Biochemist: The target is bS6, a protein of the bacterial small ribosomal subunit. Its sequence is: MRRYETIFIVRPNIAEDEIEAITGKATATIEGDGGIIFRINNWGLKKLAYLIKKESQGYYVYVDYAGVPASVAEIERIFRIDDRVLKYLTVKLSDSCDPEKVKEQLANAEPEAVPDDENIEDEESETANEE

The starting nanobody, numbered sequentially rather than by an antibody scheme, is: QVQLVETGGGLVQAGGSLRLSCAASGSTFSIAVYGWFRQAPGKEREFVATIPKYGSSTYYADSVKGRFTISRDNGKNMVYLQMHSLKPEDTAIYYCAADSQYYAGRYDYFAYWGQGTQVTVSS

Backbone model:
């Protein structure tokens, strides 16, 4: 399996159980294909650097996992068609992943400090989201 | 802020069973992992079990493996500890814990704690 991280941003004015359902569907898709969830960070409500679909804020969720490319394609398809999801970005961290080694590394890692301002969108030049 | 409230503690005979419940309230969306811990009189608090809020990778302390089962119901913001084959050594205050950062293989830090529920196993 490959190692990925996915960040997705959810609209600010939806119920918290809807955010949970979106997150749960993504992790269930990953695990359903034999993937393993390594990290989940709920970074919370953040001000956006620019408007996305007329929103100035969004809920940021970070997921670090082992998975297959098909899982990435499916979770991104789900995000793409969900009006509650403002933006998403997946980055492949490695082509192969030993889950036991990753867990050992995480046991010794600094738990916070994943930047919320990383460049996670290729839509920053798009003007369609400012209407 | 997250609040955690444990229930289901009590007195039980050795070899018996008990189910603990933990109700989470407040900013429960922020929870990424739950845990159960316990502290016997005069001892340090020790890890019992963890479950991620999203995903299925449960983890148990060796002393309870095969006897205890952690589970969750995210729709109800509940986490459970089903205990079987209880021993006098299981006598402790059991604490529910939660955190906003899930790291697989890590169980040494939780930001939110309940007040605990007493479990007493008589011989």
């Amino acid at each position: 399996m490959r190692r990925y991280e996915t960040i997705f941003i959810v609209r600010p004015n939806i119920a918290e159980d809807e955010i949970e359902a979106i997150t749960g569907k993504a992790t269930a898709t990953i695990e359903g294909d034999g993937g393993i969830i390594f990290r989940i960070n709920n970074w919370g409500l953040k001000k956006l650097a620019y408007l996305i679909k007329k929103e100035s804020q969004g809920y940021y969720v970070y997921v670090d996992y082992a998975g297959v490319p098909a899982s990435v394609a499916e979770i991104e398809r789900i995000f793409r068609i969900d009006d509650r999801v403002l933006k998403y970005l997946t980055v492949k961290l490695s082509d192969s992943c030993d889950p036991e080694k990753v867990k050992e590394q995480l046991a010794n890692a600094e738990p916070e400090a994943v930047p919320d301002d990383e460049n996670i969108e290729d839509e920053e030049s798009e003007t369609a989201n400012e209407e | 802020q997250v609040q955690l409230v444990e229930t289901g503690g009590g007195l039980v005979q050795a070899g018996g069973s008990l189910r603990l419940s933990c109700a989470a309230s407040g900013s429960t969306f922020s929870i990424a992992v739950y845990g159960w811990f316990r502290q016997a009189p005069g001892k340090e608090r020790e890890f019992v079990a963890t479950i991620p809020k999203y995903g299925s990778s449960t983890y148990y302390a060796d002393s309870v493996k095969g006897r205890f089962t952690i589970s969750r119901d995210n729709g109800k913001n509940m986490v459970y500890l089903q205990m079987h084959s209880l021993k006098p050594e299981d006598t402790a205050i059991y604490y529910c814990a939660a955190d906003s950062q899930y790291y697989a293989g890590r169980y040494d830090y939780f930001a939110y704690w309940g007040q605990g529920t007493q479990v007493t196993v008589s011989s």

Where is the site?

Structural biologist: It spans the target's strand from Ile37 to Asn42, nearby Tyr59, the helix from Glu16 to Glu31, and the acidic C-terminal region. The binder's CDR3 pairs with the strand, CDR2 faces the helix, and CDR1 touches both. All structures and effects on binding here are computed, not measured.

Biochemist: In the first trial, which way does F29R push binding?

Structural biologist: Upward, by prediction, so it becomes the baseline. In CDR1, Phe29 lies against the target's Glu16, Ile19, Asn42 and Tyr59. Arginine still rests on Glu16 and Tyr59 and adds hydrogen bonds to the backbone of Pro12 and Ile14. Its long, positive side chain probably suits this loop beside an acidic helix.

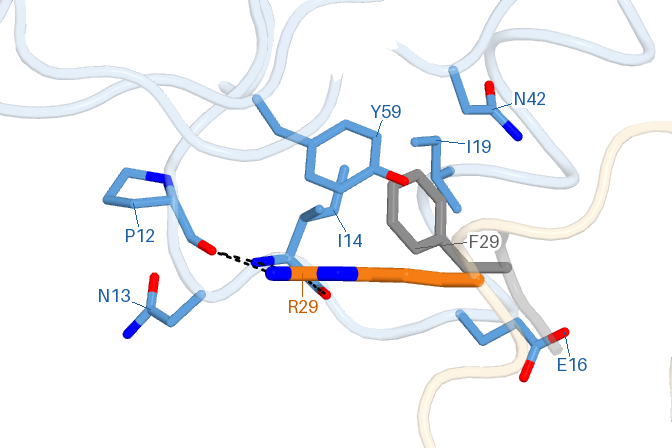
F29R, with the old side chain gray, the new one orange, and target residues including Pro12, Ile14 and Glu16 blue. Dashes in these pictures mark polar contacts in a single prediction; some don't hold up in repeat predictions, and the text doesn't count them.

Biochemist: Does the S100T, A104P variant hold on as well?

Structural biologist: No, predicted binding is far worse, with no reliable placement. Both original CDR3 residues pair backbone to backbone with the target, Ser100 with Asn42 and Ala104 with Phe38. Proline lacks an amide hydrogen and could disrupt that pairing, though threonine may contribute.

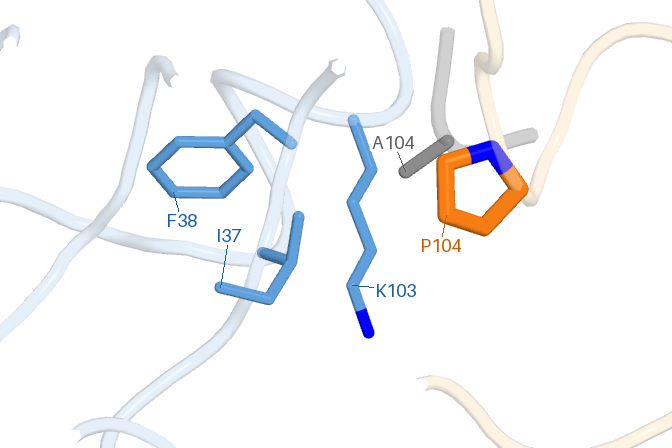
A104P beside the target's Ile37, Phe38 and Lys103.

Biochemist: Do Y54K and Y103K make the binder less effective?

Structural biologist: Yes, much less, as modelled. In CDR2, Lys54 keeps the target's Glu20 and Thr23 but loses Thr27 and Ile40. In CDR3, Lys103 gives up the target's Leu106 and a hydrogen bond to the Glu112 backbone. Slender lysines may cover these surfaces less well than rings.

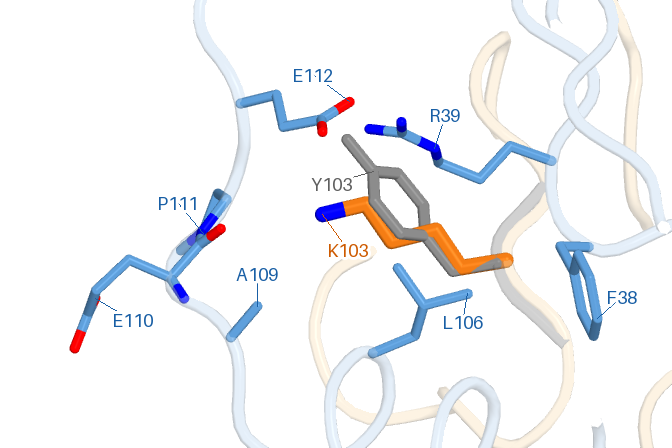
Y103K near the target's Arg39, Leu106 and Glu112.

Biochemist: Where do S30N and Y103R take binding?

Structural biologist: Upward in the predictions, and both join the baseline. Asn30 in CDR1 retains the backbone bond to the target's Asn42 and adds hydrogen bonds to Tyr59 and Asp122. Arg103 trades tyrosine's Glu112 bond for bonds to the target backbone at Leu106, Ala109 and Glu110. Guanidinium suits the carbonyls exposed where a helix ends, but either substitution could supply the gain.

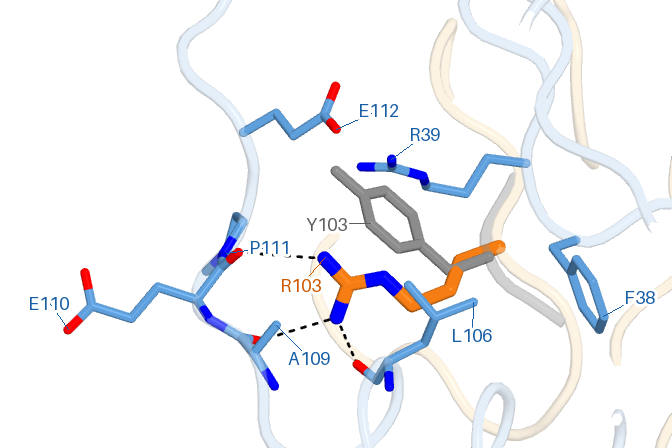
Y103R with the target's Leu106, Ala109 and Glu110.

Biochemist: With A32H and Y102M, is the hold as good?

Structural biologist: No, it is expected to be far weaker, and no dependable complex emerges. Ala32 in CDR1 and Tyr102 in CDR3 both touch the target's Ile40, and the tyrosine also covers Ile37 and Arg39. Histidine may crowd this spot, or methionine may replace the ring poorly.

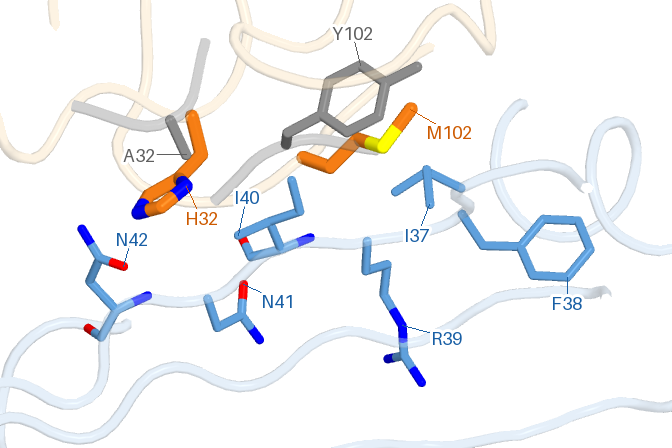
Y102M and A32H along the target strand from Ile37 to Asn42.

Biochemist: Is the binder less effective with Y54D and S100Y?

Structural biologist: Yes, by prediction. Asp54 hydrogen-bonds to the target's Thr27 but leaves Glu20, perhaps through charge repulsion. Tyr100 reaches the target's Val114 but loses serine's backbone pairing with Asn42. The new contacts apparently do not compensate.

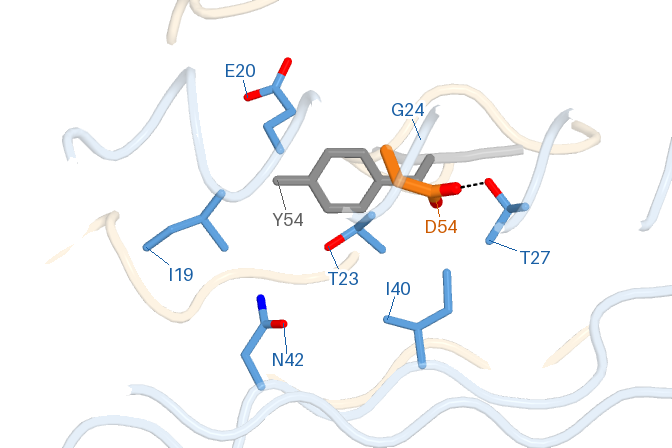
Y54D facing the target's Glu20, Thr23 and Thr27.

Biochemist: In which direction do K53H and S100G move binding?

Structural biologist: Sharply downward, as computed. In CDR2, Lys53's salt bridge to the target's Glu16 gives way to histidine resting on Glu20. Gly100 only grazes the target strand, losing the Asn42 pairing. Lost charge and a looser backbone are both plausible causes.

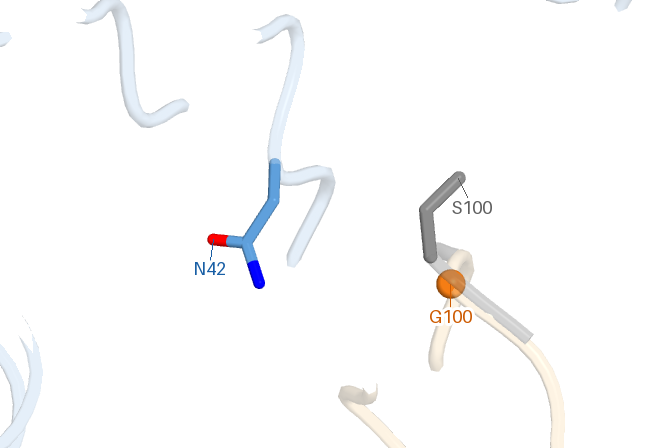
S100G next to the target's Asn42.

Biochemist: Does the Y54L, Y107W variant keep its grip?

Structural biologist: Yes, about equally well in the model, so the baseline stands. Leu54 touches the target's Thr23 and Gly24, abandoning Glu20 and Ile40. In CDR3, Trp107 covers the target's Ala109 through Pro111, where tyrosine only brushes Pro111. Gains and losses may cancel.

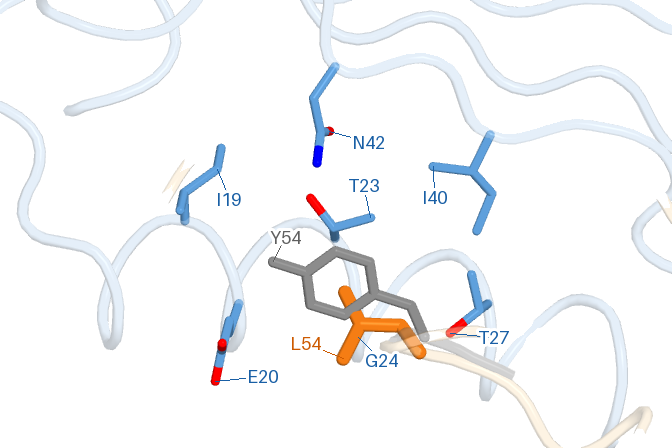
Y54L near the target's Glu20, Thr23 and Gly24.

Biochemist: Do A32G and S57G weaken the binder?

Structural biologist: Yes, greatly, by prediction. Gly32 lacks the methyl that meets the target's Ile40, and neighbouring Thr28 and Arg29 lose hydrogen bonds to the target's Glu16 and Pro12. Ser57 in CDR2 has only a faint contact with the target's Glu31 to lose, though either glycine could loosen its loop.

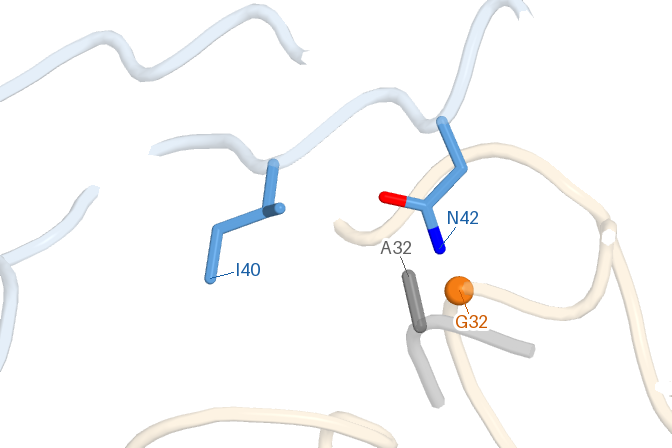
A32G beside the target's Ile40 and Asn42.

Biochemist: Which way does the trial of Y102W and Y107R go?

Structural biologist: Predicted binding falls. Trp102 preserves tyrosine's contacts with the target strand and adds Phe38, while Arg107, like tyrosine, hardly reaches the target's Pro111. The binder's Ser56 loses a backbone bond to the target's Glu31, but the contacts offer no clear explanation.

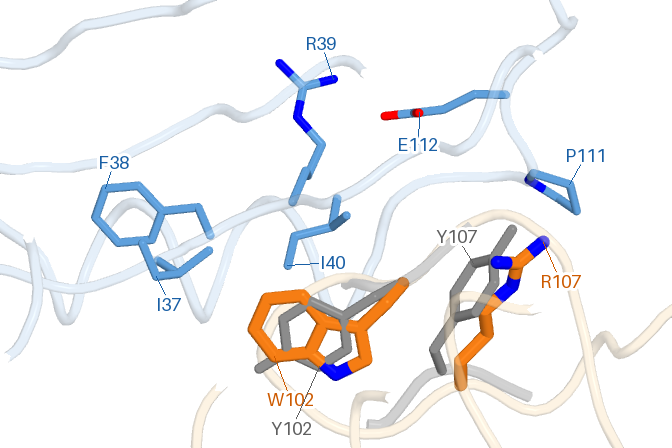
Y102W and Y107R with the target's Phe38, Arg39, Ile40 and Pro111.

Biochemist: Does the binder hold as well with A104V and Y109R?

Structural biologist: Yes, and even better, as modelled, so both enter the baseline. Val104 keeps alanine's pairing with the target's Phe38 and its packing against Phe38 and Lys103. Arg109, also in CDR3, meets the target's Pro111 as tyrosine does. Valine's strand preference or arginine's charge near the acidic tail might help, but the contacts do not settle it.

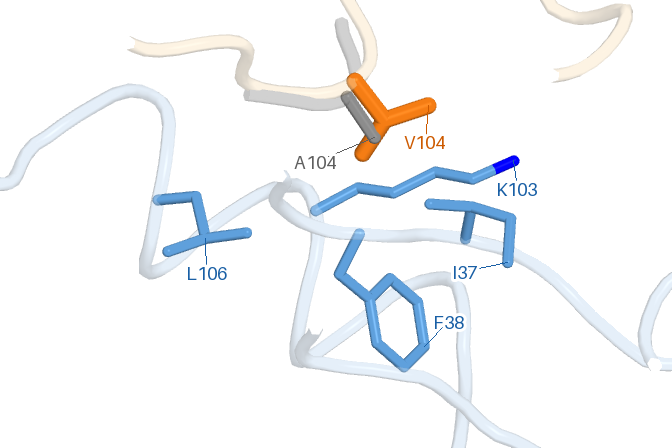
A104V against the target's Phe38 and Lys103.

Biochemist: Do S27R and Y107I render it less effective?

Structural biologist: Yes, computed binding drops. Neither serine nor arginine at CDR1 position 27 engages the target steadily. Ile107 loses tyrosine's contact with the target's Pro111, possibly because a flat ring sits better against proline.

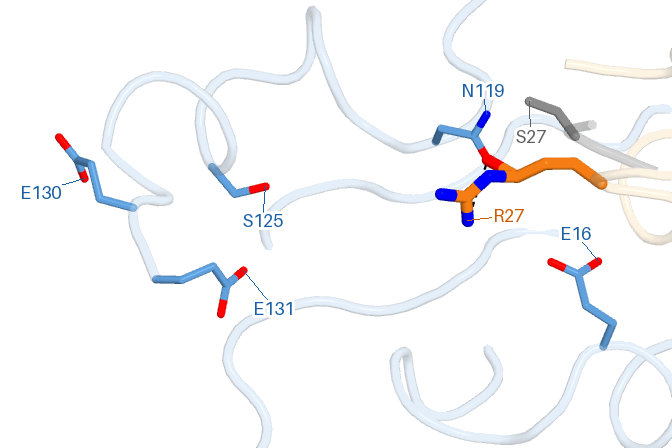
S27R with the target's Glu16, Glu130 and Glu131.

Biochemist: Where do Y54I and G55S push binding?

Structural biologist: Essentially nowhere, by prediction, and neither is kept. Ile54 still touches the target's Glu20 and Thr23 but loses Ile40, as does the binder's Ala32. Ser55 adds a hydrogen bond to the target's Glu31, perhaps offsetting that loss.

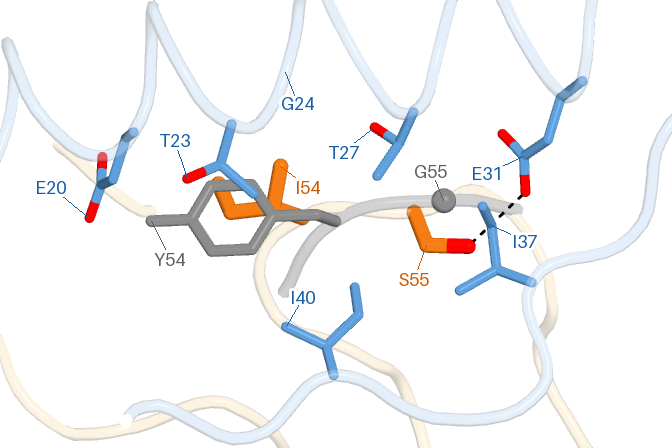
Y54I and G55S near the target's Thr23, Thr27 and Glu31.

Biochemist: Does the hold survive Y54I with V104I?

Structural biologist: Yes, it is modelled as about the same, and the baseline stays. Ile54 keeps the target's Glu20, Thr23 and Thr27, though not Ile40, while Ile104 reproduces valine's contacts. Both sites seem to tolerate branched hydrophobic side chains.

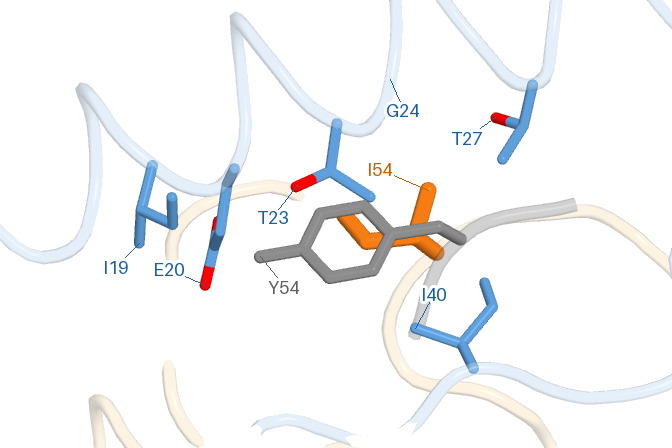
Y54I facing the target's Glu20, Thr23, Thr27 and Ile40.

Biochemist: Do G26F and Y102E impair binding?

Structural biologist: Yes, severely in the predictions, leaving the binder's placement uncertain. Gly26 in CDR1 has no stable contact, whereas Tyr102 lies on the target's Arg39 and Ile40 and pairs with the Ile40 backbone. Glutamate may suit that partly hydrophobic surface poorly, although Phe26 could also distort its loop.

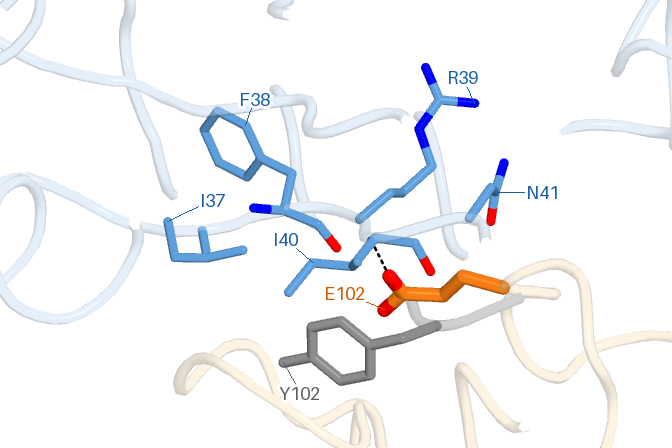
Y102E beside the target's Phe38, Arg39 and Ile40.

Biochemist: In which direction does the reversion R29F move binding?

Structural biologist: Downward, as computed, so Arg29 stays. Phenylalanine still rests on the target's Glu16 and Tyr59 but cannot hydrogen-bond to Pro12 and Ile14, and the binder's Lys53 loses its salt bridge. This supports a preference for arginine's polar tip.

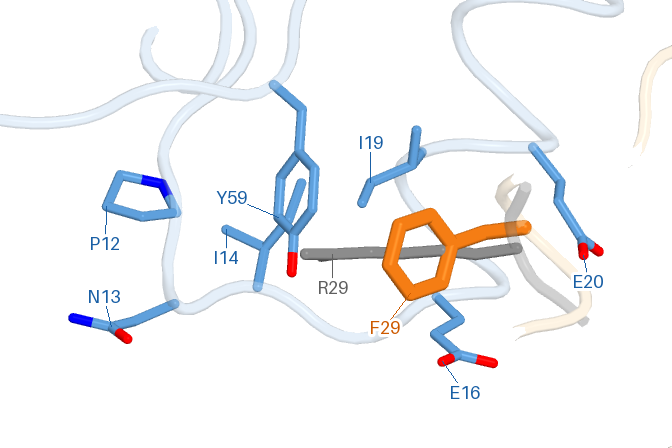
R29F among the target's Pro12, Ile14, Glu16 and Tyr59.

Biochemist: Which design is best overall?

Structural biologist: The one carrying F29R, S30N, Y103R, A104V and Y109R, predicted to bind far better than the start, with a confidently modelled interface. Its sequence is: QVQLVETGGGLVQAGGSLRLSCAASGSTRNIAVYGWFRQAPGKEREFVATIPKYGSSTYYADSVKGRFTISRDNGKNMVYLQMHSLKPEDTAIYYCAADSQYRVGRYDRFAYWGQGTQVTVSS

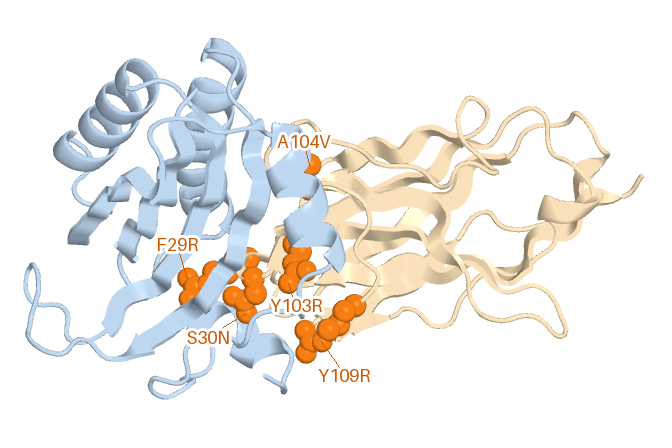
The final complex, with the target pale blue, the binder pale orange and the substituted side chains as orange spheres.

Biochemist: What does this target want from a binder?

Structural biologist: The predictions favor a CDR3 whose positions 100, 102 and 104 pair with the target backbone at Asn42, Ile40 and Phe38, using serine, tyrosine, and valine or isoleucine respectively. Around that core, they favor hydrogen-bond donors and positive charge on the binder: Arg29, the only gain isolated, Asn30 together with Arg103, and Lys53. Arg109 is supported only alongside Val104. Binder position 32 seems to suit alanine, 54 tyrosine or a sizeable aliphatic residue, and 107 an aromatic ring.

The cautions all come from paired substitutions. The predictions disfavor proline at 104, glycine or histidine at 32, a charge at 54, and the replacements tried for Ser100 and Tyr102. Positive charge alone appears insufficient, and seems most useful where the side chain reaches a hydrogen-bonding partner.